The target is sialate O-acetylesterase from Clostridioides difficile, or possibly one domain of it. Its site combines helices, strands and loops, with hydrophobic side chains lying among charged ones.

Target sequence: MENIDVFLLIGQSNARGLGNPKESIIPNENCFEYLSTDEIINMRCELETSEGDGTIAPAFSNEWNKLTGNKVCFIHNAKDGSRIKNWNHDNNWFLNDTIEKFNTGCTTLSKHYNIENKYVIWIQGESDAKYGSDVLYYKESLKKIAYRLKEECMIDKML

The starting design was an 84-residue minibinder with three helices: NKSSGIRSPFLQVFKALYEQYKKNNGDDDFFDDIDDDFFDNVDDEEDFDKVMVMVFKMFSKKLSESQARIVVAIRRDVFKEIFD

Here is the predicted structure of the unmutated complex.
Amino acid sequence: MENIDVFLLIGQSNARGLGNPKESIIPNENCFEYLSTDEIINMRCELETSEGDGTIAPAFSNEWNKLTGNKVCFIHNAKDGSRIKNWNHDNNWFLNDTIEKFNTGCTTLSKHYNIENKYVIWIQGESDAKYGSDVLYYKESLKKIAYRLKEECMIDKML
Amino acid sequence: NKSSGIRSPFLQVFKALYEQYKKNNGDDDFFDDIDDDFFDNVDDEEDFDKVMVMVFKMFSKKLSESQARIVVAIRRDVFKEIFD
């Protein structure tokens, strides 16, 4: 089976880091997205939970594939305007849903590909700065989130 | 210059994303202090933290430089503790 790297893109909804999402790079045929419908599709310029600002995923995936030779799959689950406390709830909240989506996605992907690496790209903190979240609280919350992702998703590296 | 992808595929990809960001955003962004050889001089973890500050600022534009540095430092400490 071909090698694939899987990226969980989470945090606030708008990893809009490329400025103008309308000019996003169309990713190549080795770039995929896993959808909440349990489908693997060729990656588009916008991901399933994008809110109109685009994401880093299309450009990132294209460059990652060119550099590594591995196929790329993004699994996206973002919450616009979220503070870190919104990710730290244990009931039906975003982190639980995210872990389920990621693990289900990896199971489906493994039927077709050899998953070499599992990464998390965490883009969050803007709302915490806006509302003045306590630094120690933020650090401890992030530890809990990262620990859960490592233990429950077997993440190799988180950024 | 030997600051190659040996340190991380992430560095090379972030360089490419930064170049794309500059094309799309022009002169109005925070990156006036970034020299043309910024990515050529990434030799250690402190240099890579500067890359992550830049990456975080690309994706979360409402943070001041000092806020971005704080967030990056917290993230590095946490992720090193958990994944290293």
């Amino acid at each position: 089976m071909e090698n694939i790297d899987v990226f969980l893109l989470i945090g606030q909804s708008n990893a809009r880091g490329l400025g103008n999402p309308k000019e996003s790079i169309i990713p190549n045929e080795n770039c995929f997205e896993y959808l909440s419908t349990d489908e693997i599709i060729n990656m588009r310029c916008e991901l399933e939970t994008s809110e109109g600002d685009g994401t880093i995923a299309p450009a990132f995936s294209n460059e990652w594939n060119k550099l590594t030779g591995n196929k790329v799959c993004f699994i996206h689950n973002a919450k616009d305007g979220s503070r870190i406390k919104n990710w730290n709830h244990d009931n039906n909240w975003f982190l639980n849903d995210t872990i389920e989506k990621f693990n289900t996605g990896c199971t489906t992907l493994s039927k077709h590909y050899n998953i070499e690496n599992k990464y998390v790209i965490w883009i969050q903190g803007e709302s915490d700065a806006k509302y003045g979240s306590d630094v120690l609280y933020y650090k401890e919350s992030l530890k809990k989130i990262a620990y859960r992702l490592k233990e429950e998703c077997m993440i190799d590296k988180m950024l | 210059n030997k600051s190659s992808g040996i340190r991380s595929p992430f560095l090379q990809v972030f360089k490419a994303l930064y170049e794309q960001y500059k094309k799309n955003n022009g002169d109005d962004d925070f990156f006036d202090d970034i020299d043309d050889d910024f990515f050529d001089n990434v030799d250690d973890e402190e240099d890579f933290d500067k890359v992550m500050v830049m990456v975080f600022k690309m994706f979360s534009k409402k943070l001041s430089e000092s806020q971005a540095r704080i967030v990056v430092a917290i993230r590095r400490d946490v992720f090193k503790e958990i994944f290293d």

All structures and binding effects here are computed estimates, untested by experiment. Edited residues always belong to the binder.

## Round 1

With Leu17 to Ile in helix 1 and Val78 to Leu in helix 3, the predicted grip was looser than the starting design's. Ile17 added the target's Ile56 to its contacts, and Leu78 kept valine's partners. However, salt bridges to the target's Lys139 and Lys143 disappeared, perhaps outweighing the extra packing. Neither edit was kept.

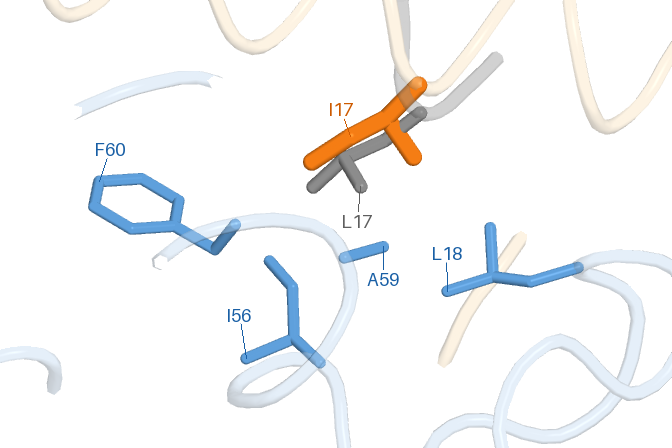
Leu17 to Ile by the target's Leu18, Ile56, Ala59 and Phe60, with the old side chain gray, the new one orange and target residues blue. Here and below, any dashes link polar atoms that lie close in one sampled model; a bond that most other predictions lack is treated as absent in the text.

## Round 2

With Pro9 to Val and Val13 to Ala in helix 1, the binder was predicted to outperform the starting design. The pose shifted. Position 9 went from the target's Trp64 and Thr68 to Phe60, Glu63 and Trp64, valine 13's former partners, while Ala13 lay against Ile56, Ala59 and Phe60. Removing proline and trimming position 13 may have let the helix seat better. Both edits were carried forward.

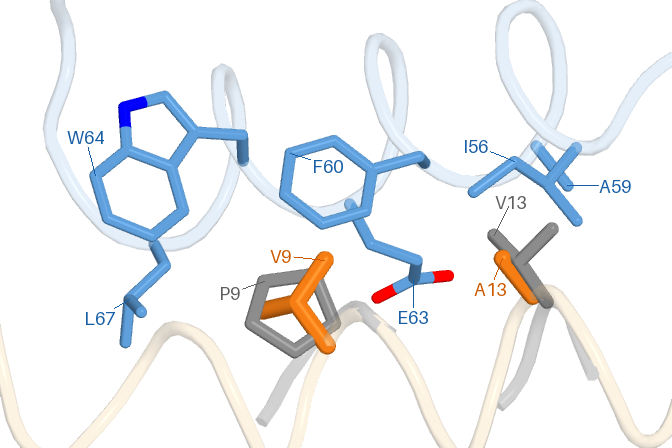
Val13 to Ala and Pro9 to Val, old binder laid onto the new pose, by the target's Ile56, Ala59, Phe60, Glu63 and Trp64.

## Round 3

Applied to the best design so far, Asn24 to Lys (helix 1) and Ala68 to Met (helix 3) were roughly binding-neutral in the model. Lys24 lost asparagine's hydrogen bond to the target's Glu23 and found no steady partner, despite its complementary charge. Met68, like alanine, only grazed the target's Ala129. Both were dropped.

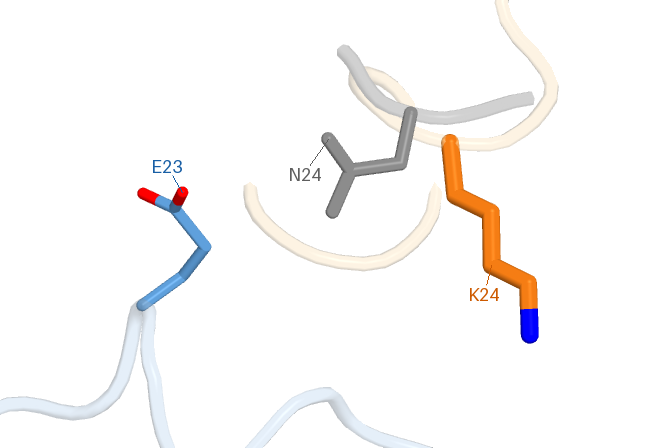
Asn24 to Lys beside the target's Glu23.

## Round 4

Ala16 to Asn (helix 1) and Phe83 to Tyr (helix 3) produced essentially no net change in predicted binding. Asn16 reached the target's Ala59, and Tyr83 retained phenylalanine's packing while hydrogen-bonding to the Ala146 and Lys150 backbone. Hydrogen bonds to the target's Glu23 were lost elsewhere, possibly offsetting this. Neither edit stayed.

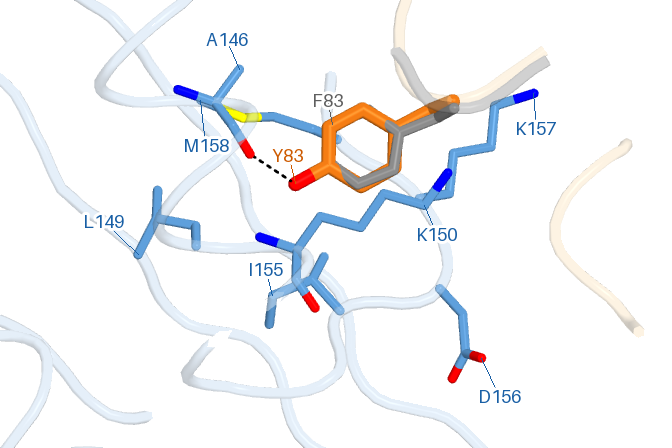
Phe83 to Tyr among the target's Ala146, Lys150, Ile155, Lys157 and Met158.

## Round 5

Gly5 to Ile and Phe10 to Trp in helix 1, with Met52 to Tyr in helix 2, gave weaker predicted binding than the best design so far. Ile5 met the target's Trp64 and Leu67 more fully than glycine, and Tyr52 made only glancing contacts. Trp10 kept phenylalanine's hydrophobic partners but may have crowded them. All were discarded.

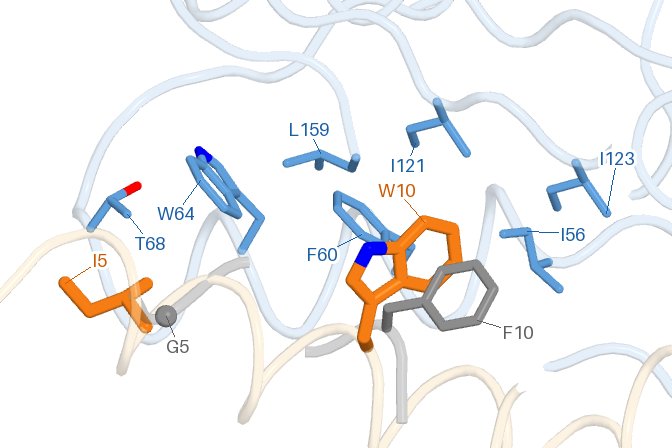
Phe10 to Trp and Gly5 to Ile by the target's Ile56, Phe60, Trp64, Ile121, Ile123 and Leu159.

## Round 6

Ala68 to Glu and Ile74 to Met, both in helix 3, rendered the binder far less potent in predicted binding, and were dropped. Glu68 remained marginal, and Met74 added the target's Val135 to Tyr138 and Lys139. A distant salt bridge to the target's Glu116 vanished, but the contacts did not explain so large a loss.

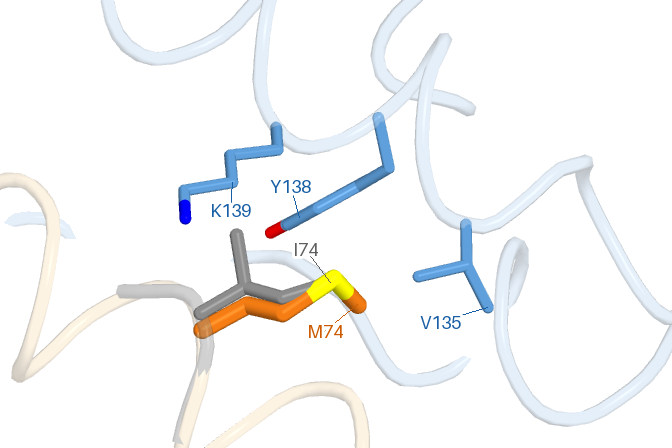
Ile74 to Met against the target's Val135, Tyr138 and Lys139.

## Round 7

The variant with Gln20 to Leu (helix 1) and Ile74 to Leu (helix 3) had a predicted grip about as tight as before. Leu20 traded hydrogen bonds with the target's Asn20 and Glu23 backbone for nonpolar contact with Ile25. Leu74 reached the target's Val135, as methionine had, so that contact was a poor guide to outcome. Neither was retained.

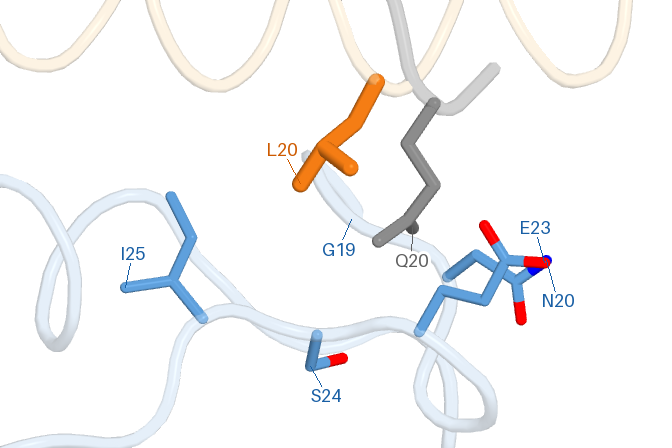
Gln20 to Leu near the target's Asn20, Glu23 and Ile25.

## Round 8

With Phe48 to Pro (helix 2) and Ala68 to Leu (helix 3) in place, the binder was predicted to underperform the best design so far. Pro48 lost phenylalanine's contact with the target's Leu159 and, lacking a backbone NH, may have disturbed its helix. Leu68 still only brushed the target's Ala129. Both were discarded.

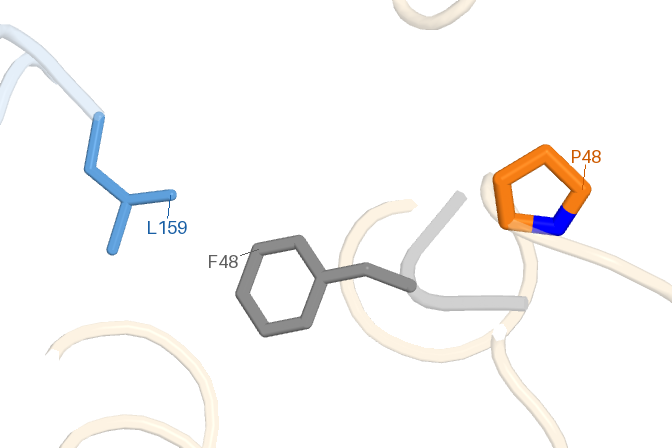
Phe48 to Pro near the target's Leu159.

## Round 9

Val78 to Gln and Phe79 to Tyr, neighbors in helix 3, strongly disfavored modeled binding and were dropped. Gln78 kept the target's Lys139 but lost Leu142 and Lys143, while Tyr79 lost Trp122 and Ala146. A hydroxyl may be costly in this hydrophobic pocket, though the edits were not tested apart.

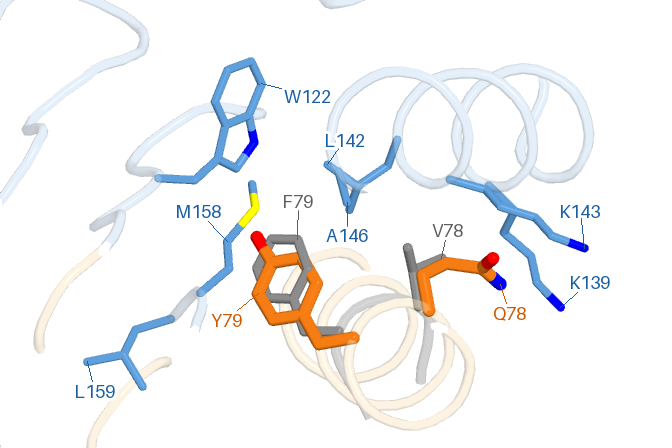
Phe79 to Tyr and Val78 to Gln by the target's Trp122, Lys139, Leu142, Lys143 and Ala146.

## Round 10

Ser3 to Asp (helix 1) and Ile74 to Phe (helix 3) produced a loss in predicted binding. Asp3 turned serine's contact with the target's Lys157 into a salt bridge, while the bridge to Glu116 was lost. Phe74 added the target's Val135, though its ring may have fitted poorly. Neither edit was kept.

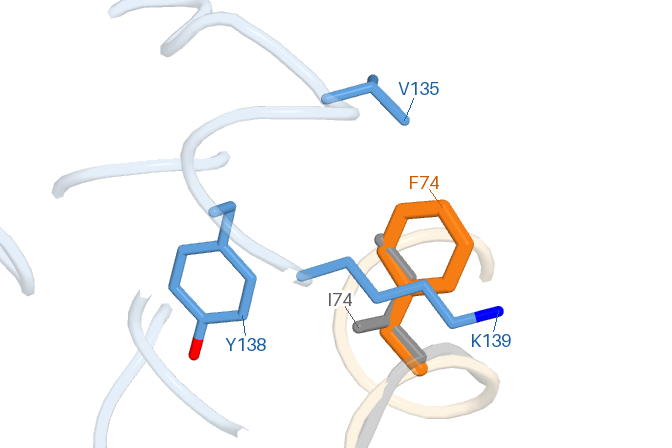
Ile74 to Phe against the target's Val135, Tyr138 and Lys139.

## Round 11

Gly5 to Leu and Phe14 to Tyr in helix 1, with Val71 to Ile in helix 3, gave stronger predicted binding than the best design so far. Leu5 rested against the target's Trp64, which glycine had only skimmed. Tyr14 met the target's Ile56 more fully and gained a hydrogen bond to its Asn14. Ile71 exchanged the target's Gly125 for Asp128, keeping Ala129 and Tyr138. Any of these could have helped, and all were carried forward.

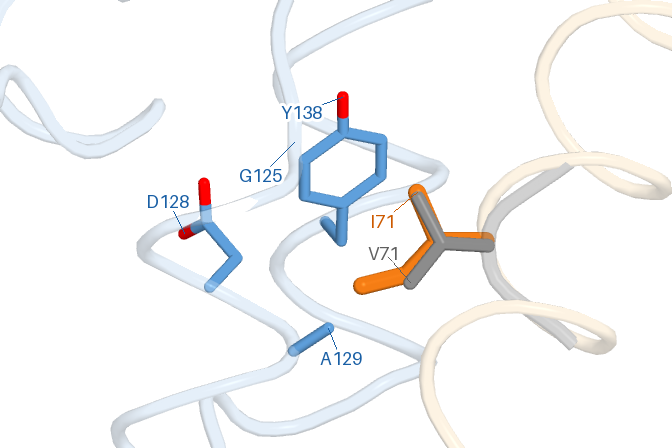
Val71 to Ile by the target's Gly125, Asp128, Ala129 and Tyr138.

## Round 12

Phe10 to Ile and Leu17 to Ser, both in helix 1, rendered the binder less potent in predicted binding. Ile10 kept the target's Phe60 and Ile121 but lost Ile56, Ile123 and Leu159, suggesting an underfilled pocket. Ser17 touched the target's Leu18 instead of Gly19, and the binder's Tyr14 lost its hydrogen bond. Both edits were dropped.

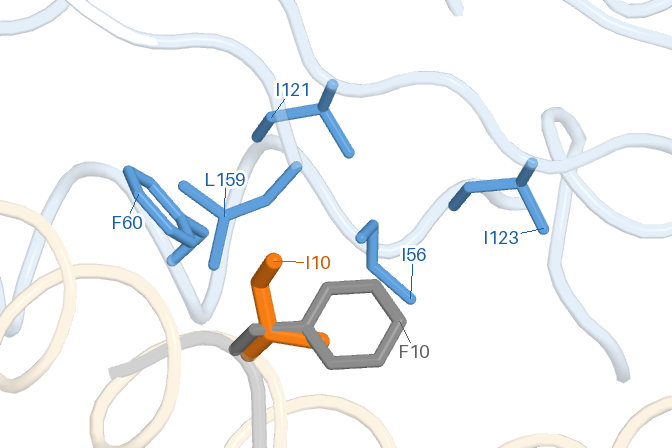
Phe10 to Ile among the target's Ile56, Phe60, Ile121, Ile123 and Leu159.

## Round 13

Leu5 to Ala (helix 1) and Phe56 to Leu (helix 2) left the predicted grip about unchanged. Ala5 still reached the target's Trp64, and Leu56 kept Gly125 and Glu126 while losing Gln124. Smaller nonpolar side chains seemed adequate here, but were not adopted.

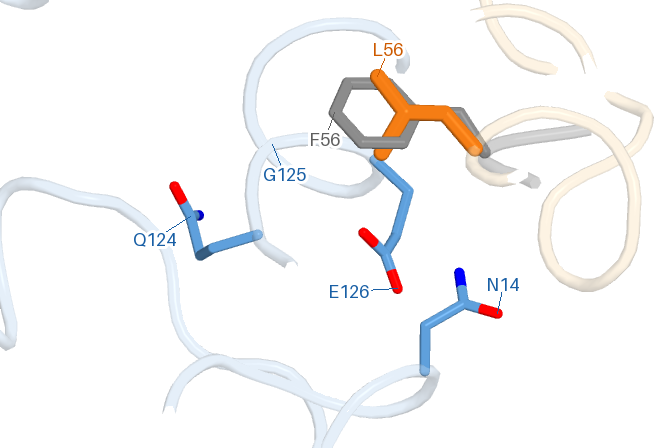
Phe56 to Leu by the target's Gln124, Gly125 and Glu126.

## Round 14

With Gln12 to Ala (helix 1), Val55 to Gln (helix 2) and Ser60 to Trp (a loop), the binder was predicted to underperform the best design so far. Ala12 kept the target's Glu63, Gln55 hydrogen-bonded to Asn14 in place of valine's backbone bond, and Trp60 leaned on Glu126 and Lys130. The binder's Leu5 gained a contact, but its Ile6, Arg7 and Phe10 lost packing, perhaps at greater cost. None was retained.

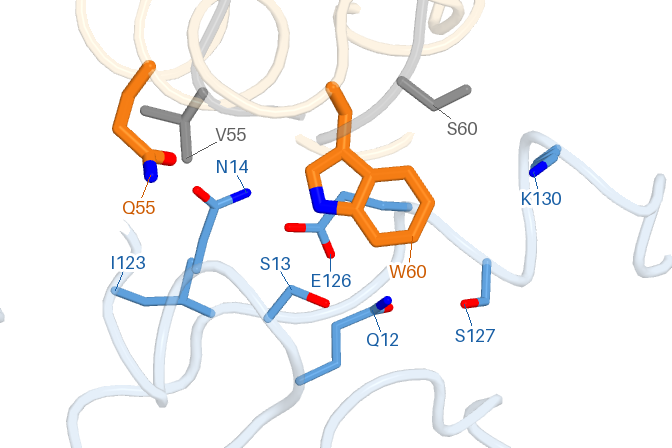
Ser60 to Trp and Val55 to Gln by the target's Asn14, Glu126 and Lys130.

## Round 15

Ser60 to Asp in the loop and Val78 to Gln in helix 3 were roughly binding-neutral in the model, and were not kept. Asp60 formed a salt bridge with the target's Lys130. Gln78 gave up Leu142 but hydrogen-bonded to the Lys139 and Lys143 backbone. This cast more suspicion on Tyr79 in round 9, although Asp60 could have masked a cost.

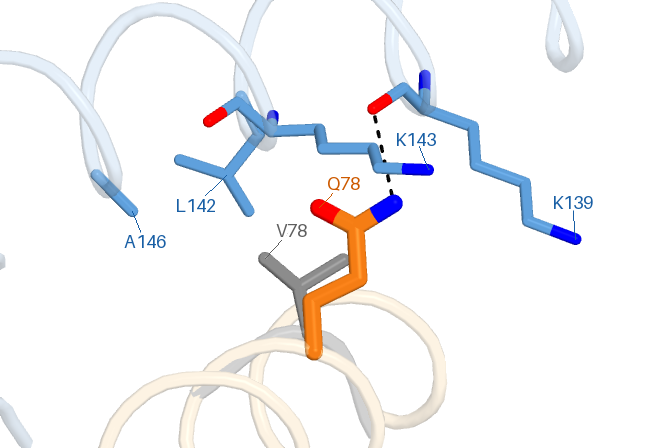
Val78 to Gln by the target's Lys139, Leu142, Lys143 and Ala146.

## Round 16

Ile6 to Leu and Leu11 to Ala, both in helix 1, produced a gain in predicted binding. Leu6 touched the same target residues as isoleucine (Trp64, Tyr119, Lys157 and Leu159), and position 11 had no lasting contact either way. The contacts offered little explanation, though leucine generally suits helices better than β-branched isoleucine. Both edits were carried forward.

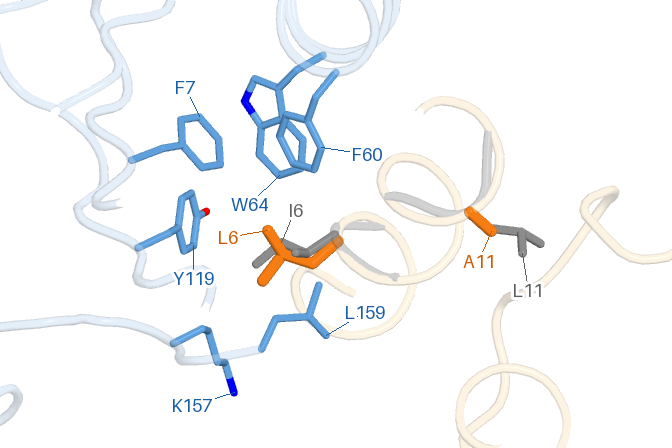
Ile6 to Leu and Leu11 to Ala, with the target's Trp64, Tyr119, Lys157 and Leu159.

## Round 17

Asp44 to Asn and Leu63 to Met, both in loops, gave predicted binding about as strong as that of the best design so far. Position 44 remained without a steady partner. Met63 kept the target's Glu126 and Ala129 but lost Lys130, apparently a tolerable change. Neither edit stayed.

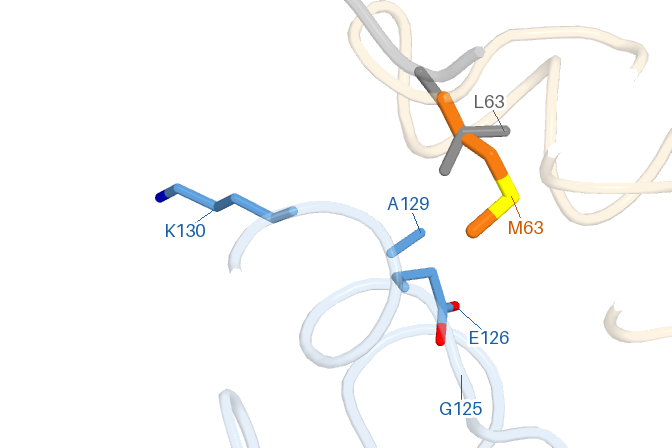
Leu63 to Met by the target's Glu126, Ala129 and Lys130.

## Round 18

Leu5 to Gly, Leu6 to Pro and Val9 to Pro rendered the binder far less potent in predicted binding. The pose shifted, and positions 5 and 6 lost all steady contact. Pro9 left the target's Phe60 and Glu63, touching Trp64 and Leu67, while the binder's Phe10 slipped away from the target's Ile56, Ile121 and Ile123. Glycine and proline probably destabilized the start of helix 1. All were discarded.

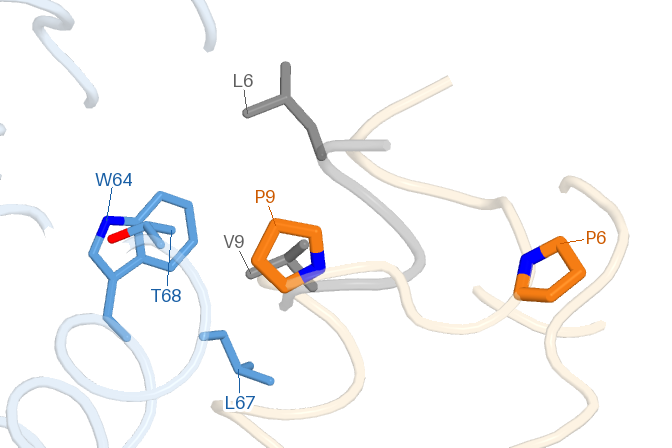
Val9 to Pro and Leu6 to Pro, old binder laid onto the new pose, by the target's Trp64, Leu67 and Thr68.

## What the predictions favor

The best design overall came from round 16 and combined the edits of rounds 2, 11 and 16. It was predicted to bind far better than the start, with a confidently modeled interface.

Final sequence: NKSSLLRSVFAQAYKALYEQYKKNNGDDDFFDDIDDDFFDNVDDEEDFDKVMVMVFKMFSKKLSESQARIIVAIRRDVFKEIFD

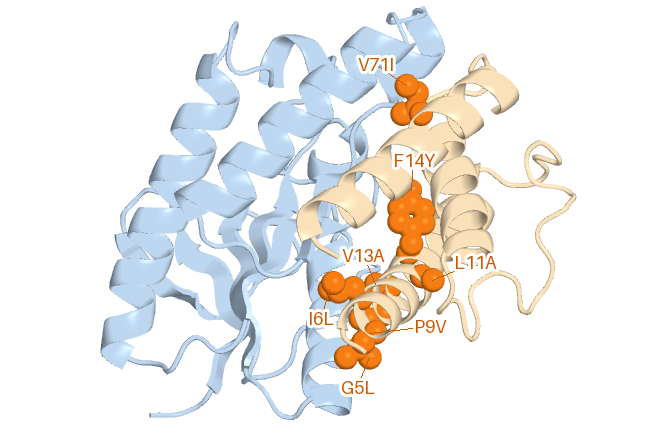
The final complex, target pale blue and binder pale orange, with side chains that differ from the start as orange spheres.

The predictions favored an unbroken helix 1, with Leu6, Val9 and a small Ala13 along the target's Trp64 and Phe60, and leucine or alanine at position 5. Phe10 suited the pocket of the target's Ile56, Phe60, Ile121, Ile123 and Leu159, while Tyr14 supplied a hydrogen bond to its Asn14.

In helix 3, the favored binder had Ile71 and an isoleucine or leucine at 74 against the target's Tyr138, and Phe79 between the target's Trp122, Leu142 and Met158. The binder's Arg75 bonded to the target backbone, and its Glu81 and Asp84 paired with the target's Lys143 and Lys157.

Since edits came in groups, individual preferences remained inferences. The predictions argued against proline in the contacting helices, a larger or smaller residue at binder position 10, replacing Leu17, and a hydroxyl at 79. Extra bulk at 68 or 74 and new surface salt bridges came with no predicted gain.